The target is a helix-turn-helix transcriptional regulator from Solirubrobacterales, or possibly one domain of it: MDAKFQLAANLRRLRKERCWSQEMLAHFAGLHPTEVSRLERGLREPRLRTVMQVAAALKVPVQELIAPPEVVPEPEPVG

The starting binder is an antibody Fv with a heavy and a light chain: VH: EVQLVESGGGLVQPGGSLRLSCAASGFTLSSNAMTWVRQAPGKGLEWVSVILSSGRTNYADSVKGRFTISRHNSKNTLFLQMNSLRAEDTAVYYCARIGIHAALDVWGQGTTVTVSS VL: DIQMTQSPSSLSASVGDRVTITCRASQSIFKNLNWYQQKPGKAPKLLIFAASTLQTGAPSRFSGSGSGTDFTLTISSLQPEDFATYYCQQVNPFMEITFGQGTKLEIK

The target site spans helical residues, including R13, E17, R18, E23, M24, H27, F28 and E64, and loop residues, including C19, W20, S21 and K59. Binder residues are marked heavy or light and numbered sequentially along each chain. Every structure and binding outcome here is computed, not measured. Each variant is compared with the parent, the best design so far.

What happens with heavy L52P in CDR-H2 and light I29V in CDR-L1? Predicted affinity decreases, and the parent stays. Leucine rests against target E17, R18 and V78, whereas proline only grazes E17. Light position 29 is marginal either way. The binder shifts, and heavy R56 loses its salt bridge to E17. Proline's short, rigid ring may be responsible, though it is not tested alone.

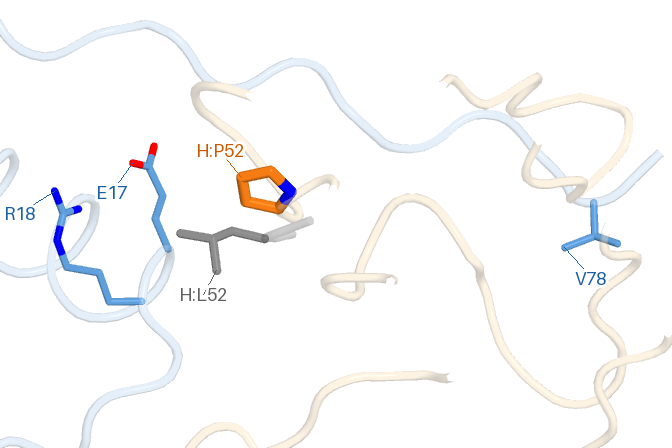
Heavy L52P near target E17, R18 and V78, with the old side chain gray, the new one orange and target residues blue. These views use one predicted model apiece and draw its polar contacts as dashes; a bond that most other predictions lack is treated as absent in the text.

How does heavy G99D, in CDR-H3, fare? It is expected to be a weaker binder and is dropped. Both residues merely brush target C19, but the binder moves, and light P93 leaves F28 and hydrogen-bonds to R18. A carboxylate may be awkward to accommodate in this loop.

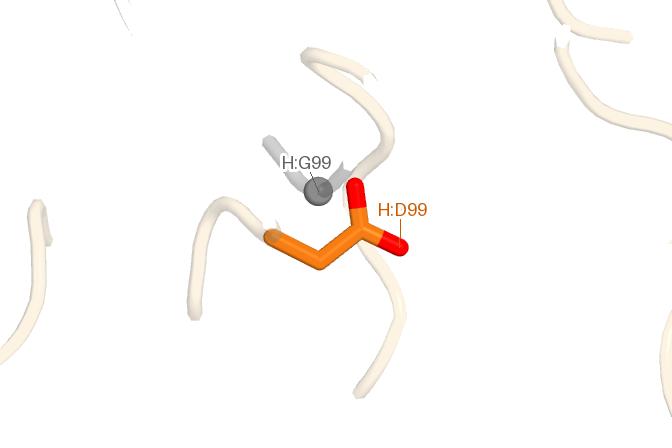
Heavy G99D, with no target residue close enough to be drawn.

What about heavy G99S? Predicted affinity increases, and this variant becomes the parent. Serine, like glycine, hardly meets target C19, so contacts do not explain the gain. A small, neutral side chain might steady the loop without the demands of aspartate's charge.

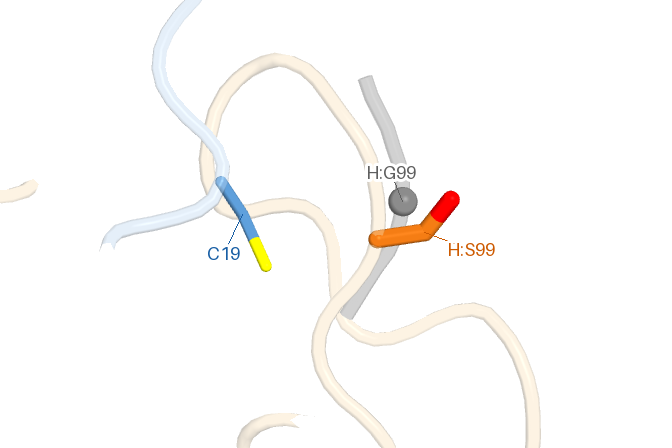
Heavy G99S beside target C19.

What follows from pairing heavy S54D in CDR-H2 with heavy A102I in CDR-H3? Predicted affinity decreases sharply, and both are discarded. In the parent, S54 hydrogen-bonds to target E17, and A102 bonds backbone to backbone with C19. The variant cannot be placed reliably. Aspartate could repel E17, or isoleucine could crowd the backbone pairing.

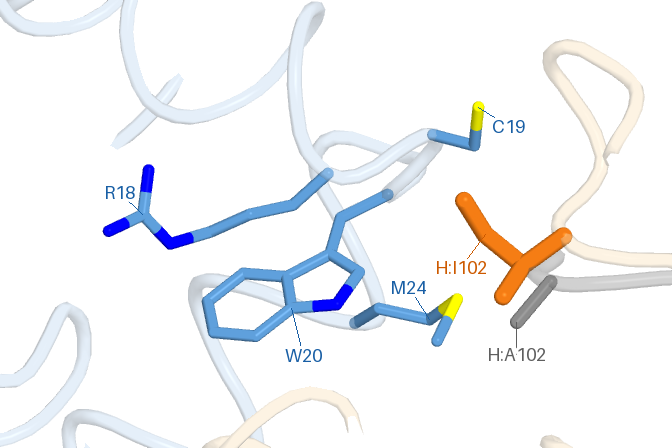
Heavy A102I laid onto the earlier design's pose, with target R18, C19, W20 and M24.

How does the parent respond to heavy I100E in CDR-H3 with light F94N in CDR-L3? The variant is expected to be a much weaker binder and is set aside. Heavy I100 lies against target S21, while glutamate only skims C19. Light F94 leans on K59, while asparagine finds no consistent partner. Heavy H101 also loses its hold on S21 and M24. Both substitutions remove hydrophobic surface, and this variant cannot separate their effects.

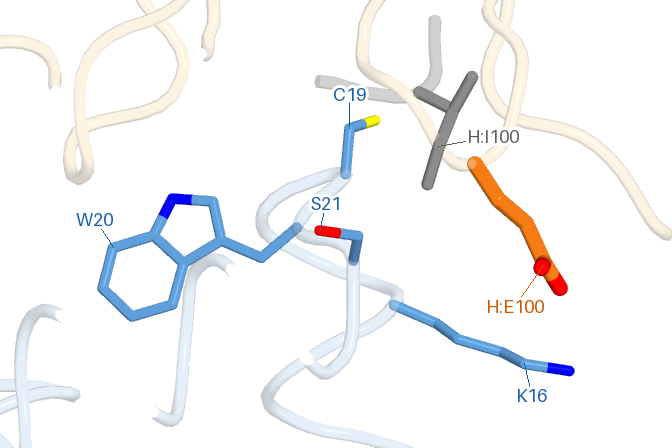
Heavy I100E with target K16, C19, W20 and S21.

What does light N32R do in CDR-L1? It brings a large decrease in predicted affinity, so asparagine stays. Asparagine sits against target M24. Arginine reaches F28 as well, but the binder is displaced. A long, charged side chain probably fits poorly against these nonpolar residues, despite touching more of them.

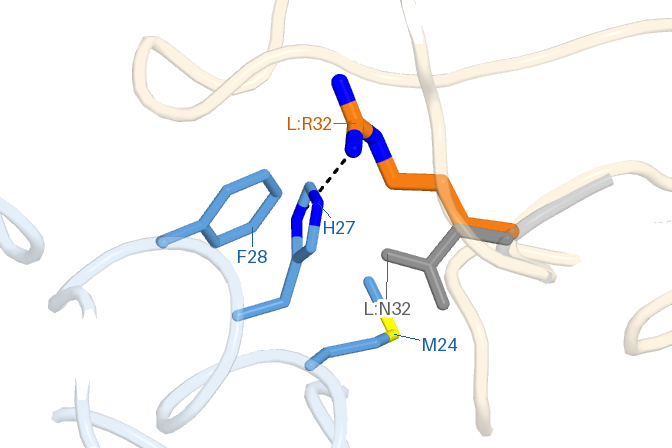
Light N32R with target M24, H27 and F28.

Where do heavy S54G and heavy I98L, in CDR-H2 and CDR-H3, lead? The variant is expected to be a stronger binder, and both substitutions carry forward. Glycine gives up serine's hydrogen bond to target E17, so that bond appears dispensable. Leucine nestles against C19 just as isoleucine does. Backbone freedom at 54 or a better shape at 98 might help, but neither can be credited alone.

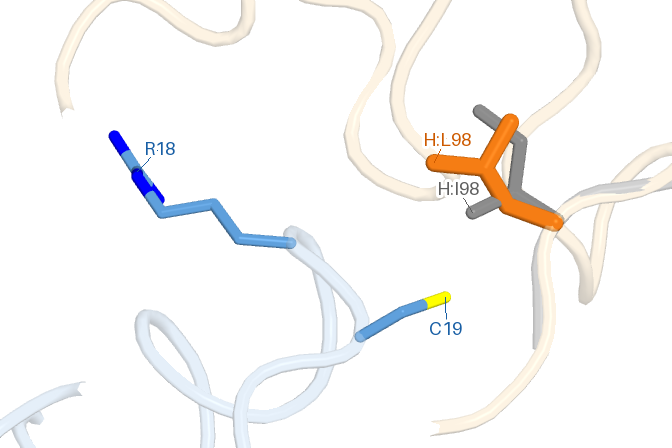
Heavy I98L beside target R18 and C19.

What comes of light K31G and N32L together in CDR-L1? Predicted affinity decreases steeply, and the parent is kept. Its K31 forms a salt bridge with target E23, and its N32 meets M24, while the variant has no dependable modelled position. Glycine cannot make that bridge and may loosen the loop, though leucine could also fit badly.

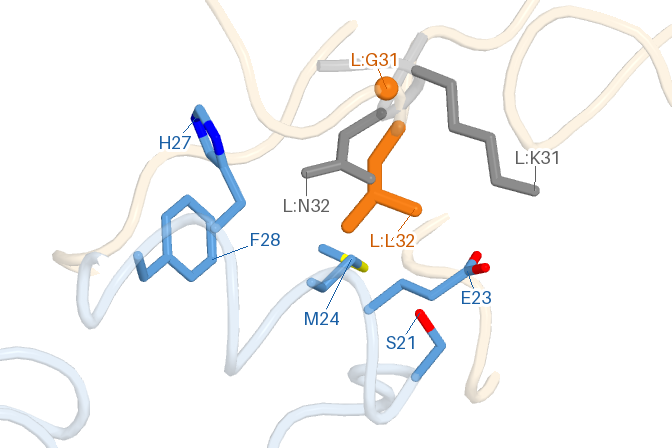
Light N32L and K31G laid onto the earlier design's pose, with target S21, E23, M24, H27 and F28.

And heavy L52V with heavy S53F, both in CDR-H2? This is expected to be a far weaker binder and goes no further. Valine loses leucine's contact with target R18, while phenylalanine presses against E17, which serine only grazes. The binder shifts, heavy I100 leaves S21, and heavy H101 loses both M24 and its backbone bond to C19. Redistributing bulk in one loop seems to pull another out of register.

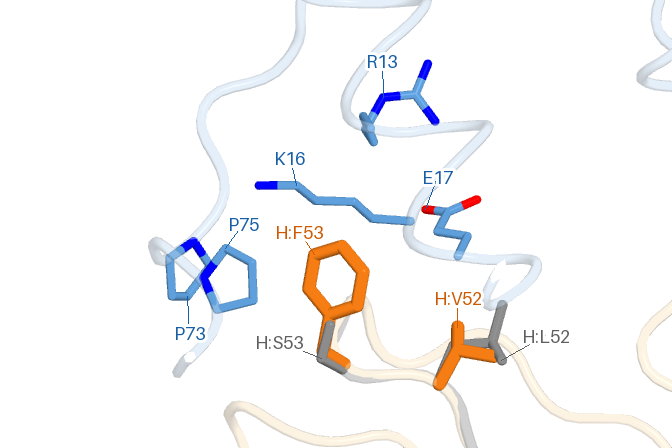
Heavy S53F and L52V, with the old binder laid onto the new pose, near target R13, K16, E17, P73 and P75.

What if heavy A103K, in CDR-H3, is combined with light F94N? Predicted affinity increases, making this the new parent. Heavy position 103 has no lasting target contact before or after, light N94 retains only a trace of the contact with K59, and heavy H101 lets go of M24. These contacts do not account for the gain. Since F94N is tolerated here, heavy I100E becomes the likelier cause of the earlier loss, although the backgrounds differ.

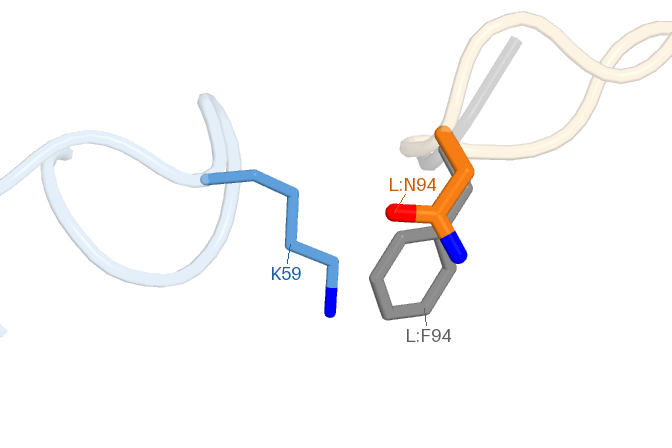
Light F94N beside target K59.

What is the effect of heavy S30V in CDR-H1 with light N32I? Predicted affinity is essentially unchanged, so the parent stands. Heavy position 30 makes no regular contact in either form. Light I32 keeps target M24 and adds F28, but light S28 loses its backbone hydrogen bond to H27. The added nonpolar contact and the lost bond may cancel.

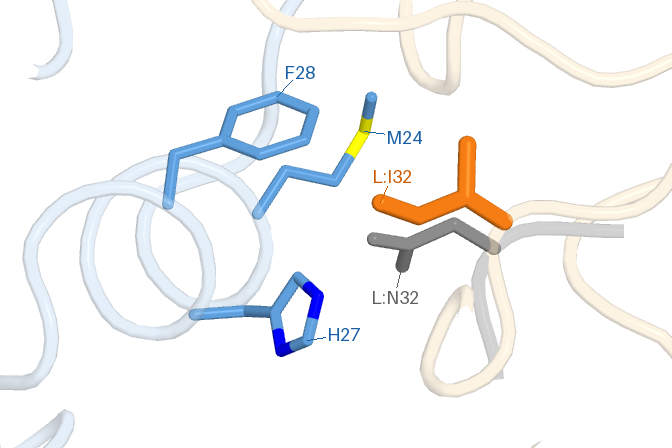
Light N32I with target M24, H27 and F28.

How do light F30L and N32D compare with the parent's CDR-L1? Predicted affinity decreases, and neither is retained. Phenylalanine spans target E23 and H27, whereas leucine reaches only H27. Aspartate still meets M24, but the binder moves. The missing ring, a charge beside methionine, or both could be at fault.

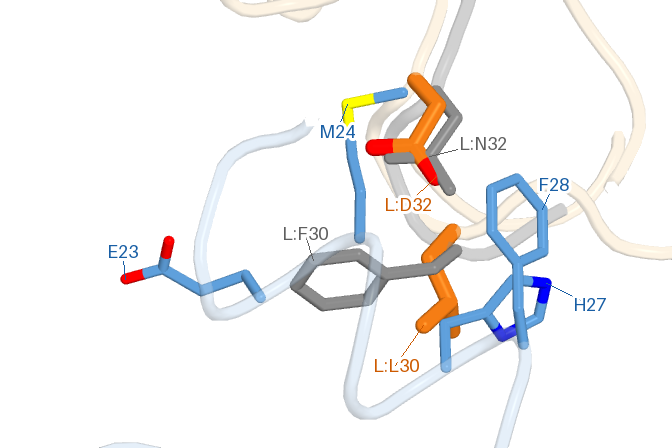
Light N32D and F30L with target E23, M24, H27 and F28.

What happens when CDR-H3 takes heavy H101T? The model expects a weaker binder, and histidine remains. The backbone hydrogen bond to target C19 survives, so the contacts offer no explanation. Threonine's branch near the backbone may suit the loop's shape less well.

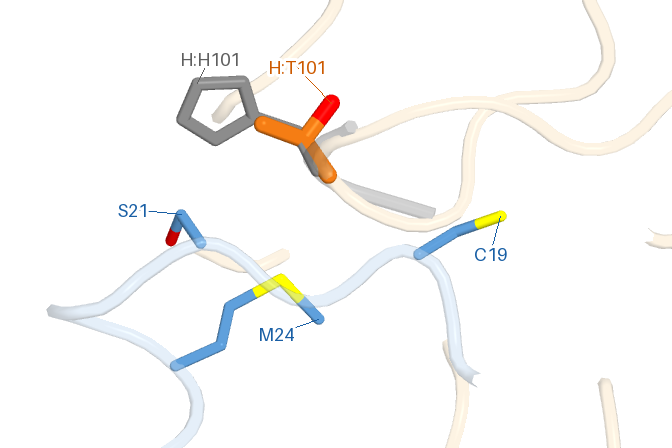
Heavy H101T with target C19, S21 and M24.

What about heavy S53A in CDR-H2 with heavy L98I, which restores the starting residue? Predicted affinity holds about level, and the parent is unchanged. Alanine settles more closely against target E17 than serine does, and isoleucine keeps the contact with C19. Unless the two effects offset each other, position 98 accepts either isomer.

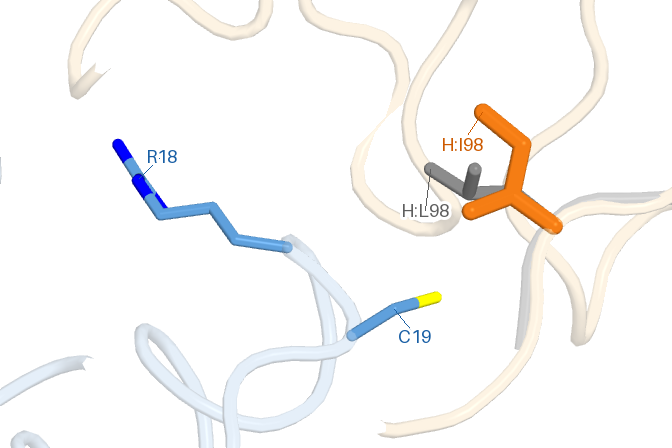
Heavy L98I beside target R18 and C19.

How does heavy L52R fare alongside heavy S99Y? Predicted affinity decreases greatly, and both are left behind. Arginine reaches target E17 as well as R18, but puts a positive charge beside R18, where leucine is neutral. Tyrosine, like serine, scarcely touches C19. The binder shifts, and heavy R56 loses its salt bridge to E64. Repulsion at 52 and bulk at 99 are both plausible causes.

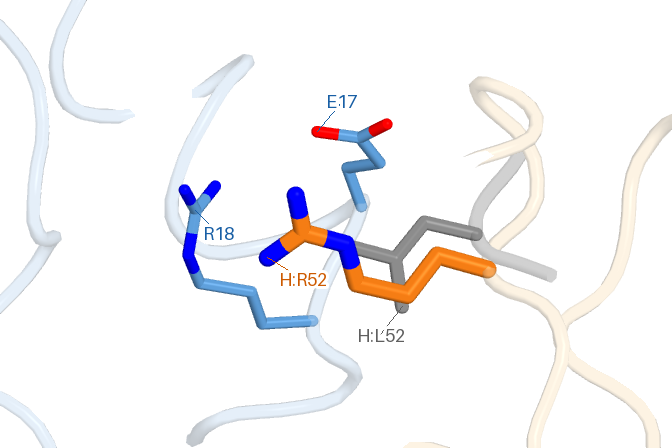
Heavy L52R beside target E17 and R18.

The best design carries heavy S54G, I98L, G99S and A103K with light F94N. It has a confidently modelled interface and is expected to be a much stronger binder than the start: VH: EVQLVESGGGLVQPGGSLRLSCAASGFTLSSNAMTWVRQAPGKGLEWVSVILSGGRTNYADSVKGRFTISRHNSKNTLFLQMNSLRAEDTAVYYCARLSIHAKLDVWGQGTTVTVSS VL: DIQMTQSPSSLSASVGDRVTITCRASQSIFKNLNWYQQKPGKAPKLLIFAASTLQTGAPSRFSGSGSGTDFTLTISSLQPEDFATYYCQQVNPNMEITFGQGTKLEIK

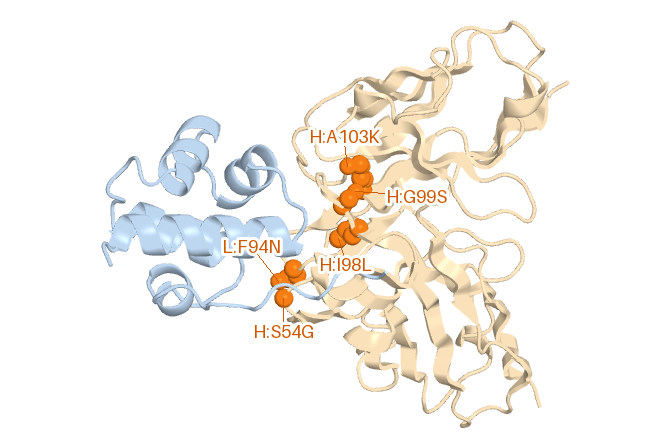
The whole final complex, with the target pale blue, the binder pale orange and side chains that differ from the start as orange spheres.

What, then, does this target want? The predictions favor a CDR-H3 that follows the target's C19–S21 loop, with heavy H101 and A102 bonding to the backbone of C19 and aliphatic side chains at heavy 98 and 100 covering C19 and S21. Histidine is preferred to threonine at heavy 101, and small, neutral serine does best at heavy 99. In CDR-H2, they favor keeping L52 against R18 and R56 bridging E17 and E64, while position 54 needs no side chain.

On the light chain, the favored arrangement has aromatic F30 across E23 and H27, S28 hydrogen-bonded to H27, and neutral asparagine, or perhaps isoleucine, at 32 against M24. Light P93 covers F28, and M95 covers R18 and W20. The predictions argue against arginine at light 32 and aspartate at heavy 99. Less certainly, because these come in pairs, they also discourage charge at heavy 100, replacing heavy L52 or removing light K31. Above all, they favor preserving the binder's position, since every variant that shifts it is expected to bind more weakly.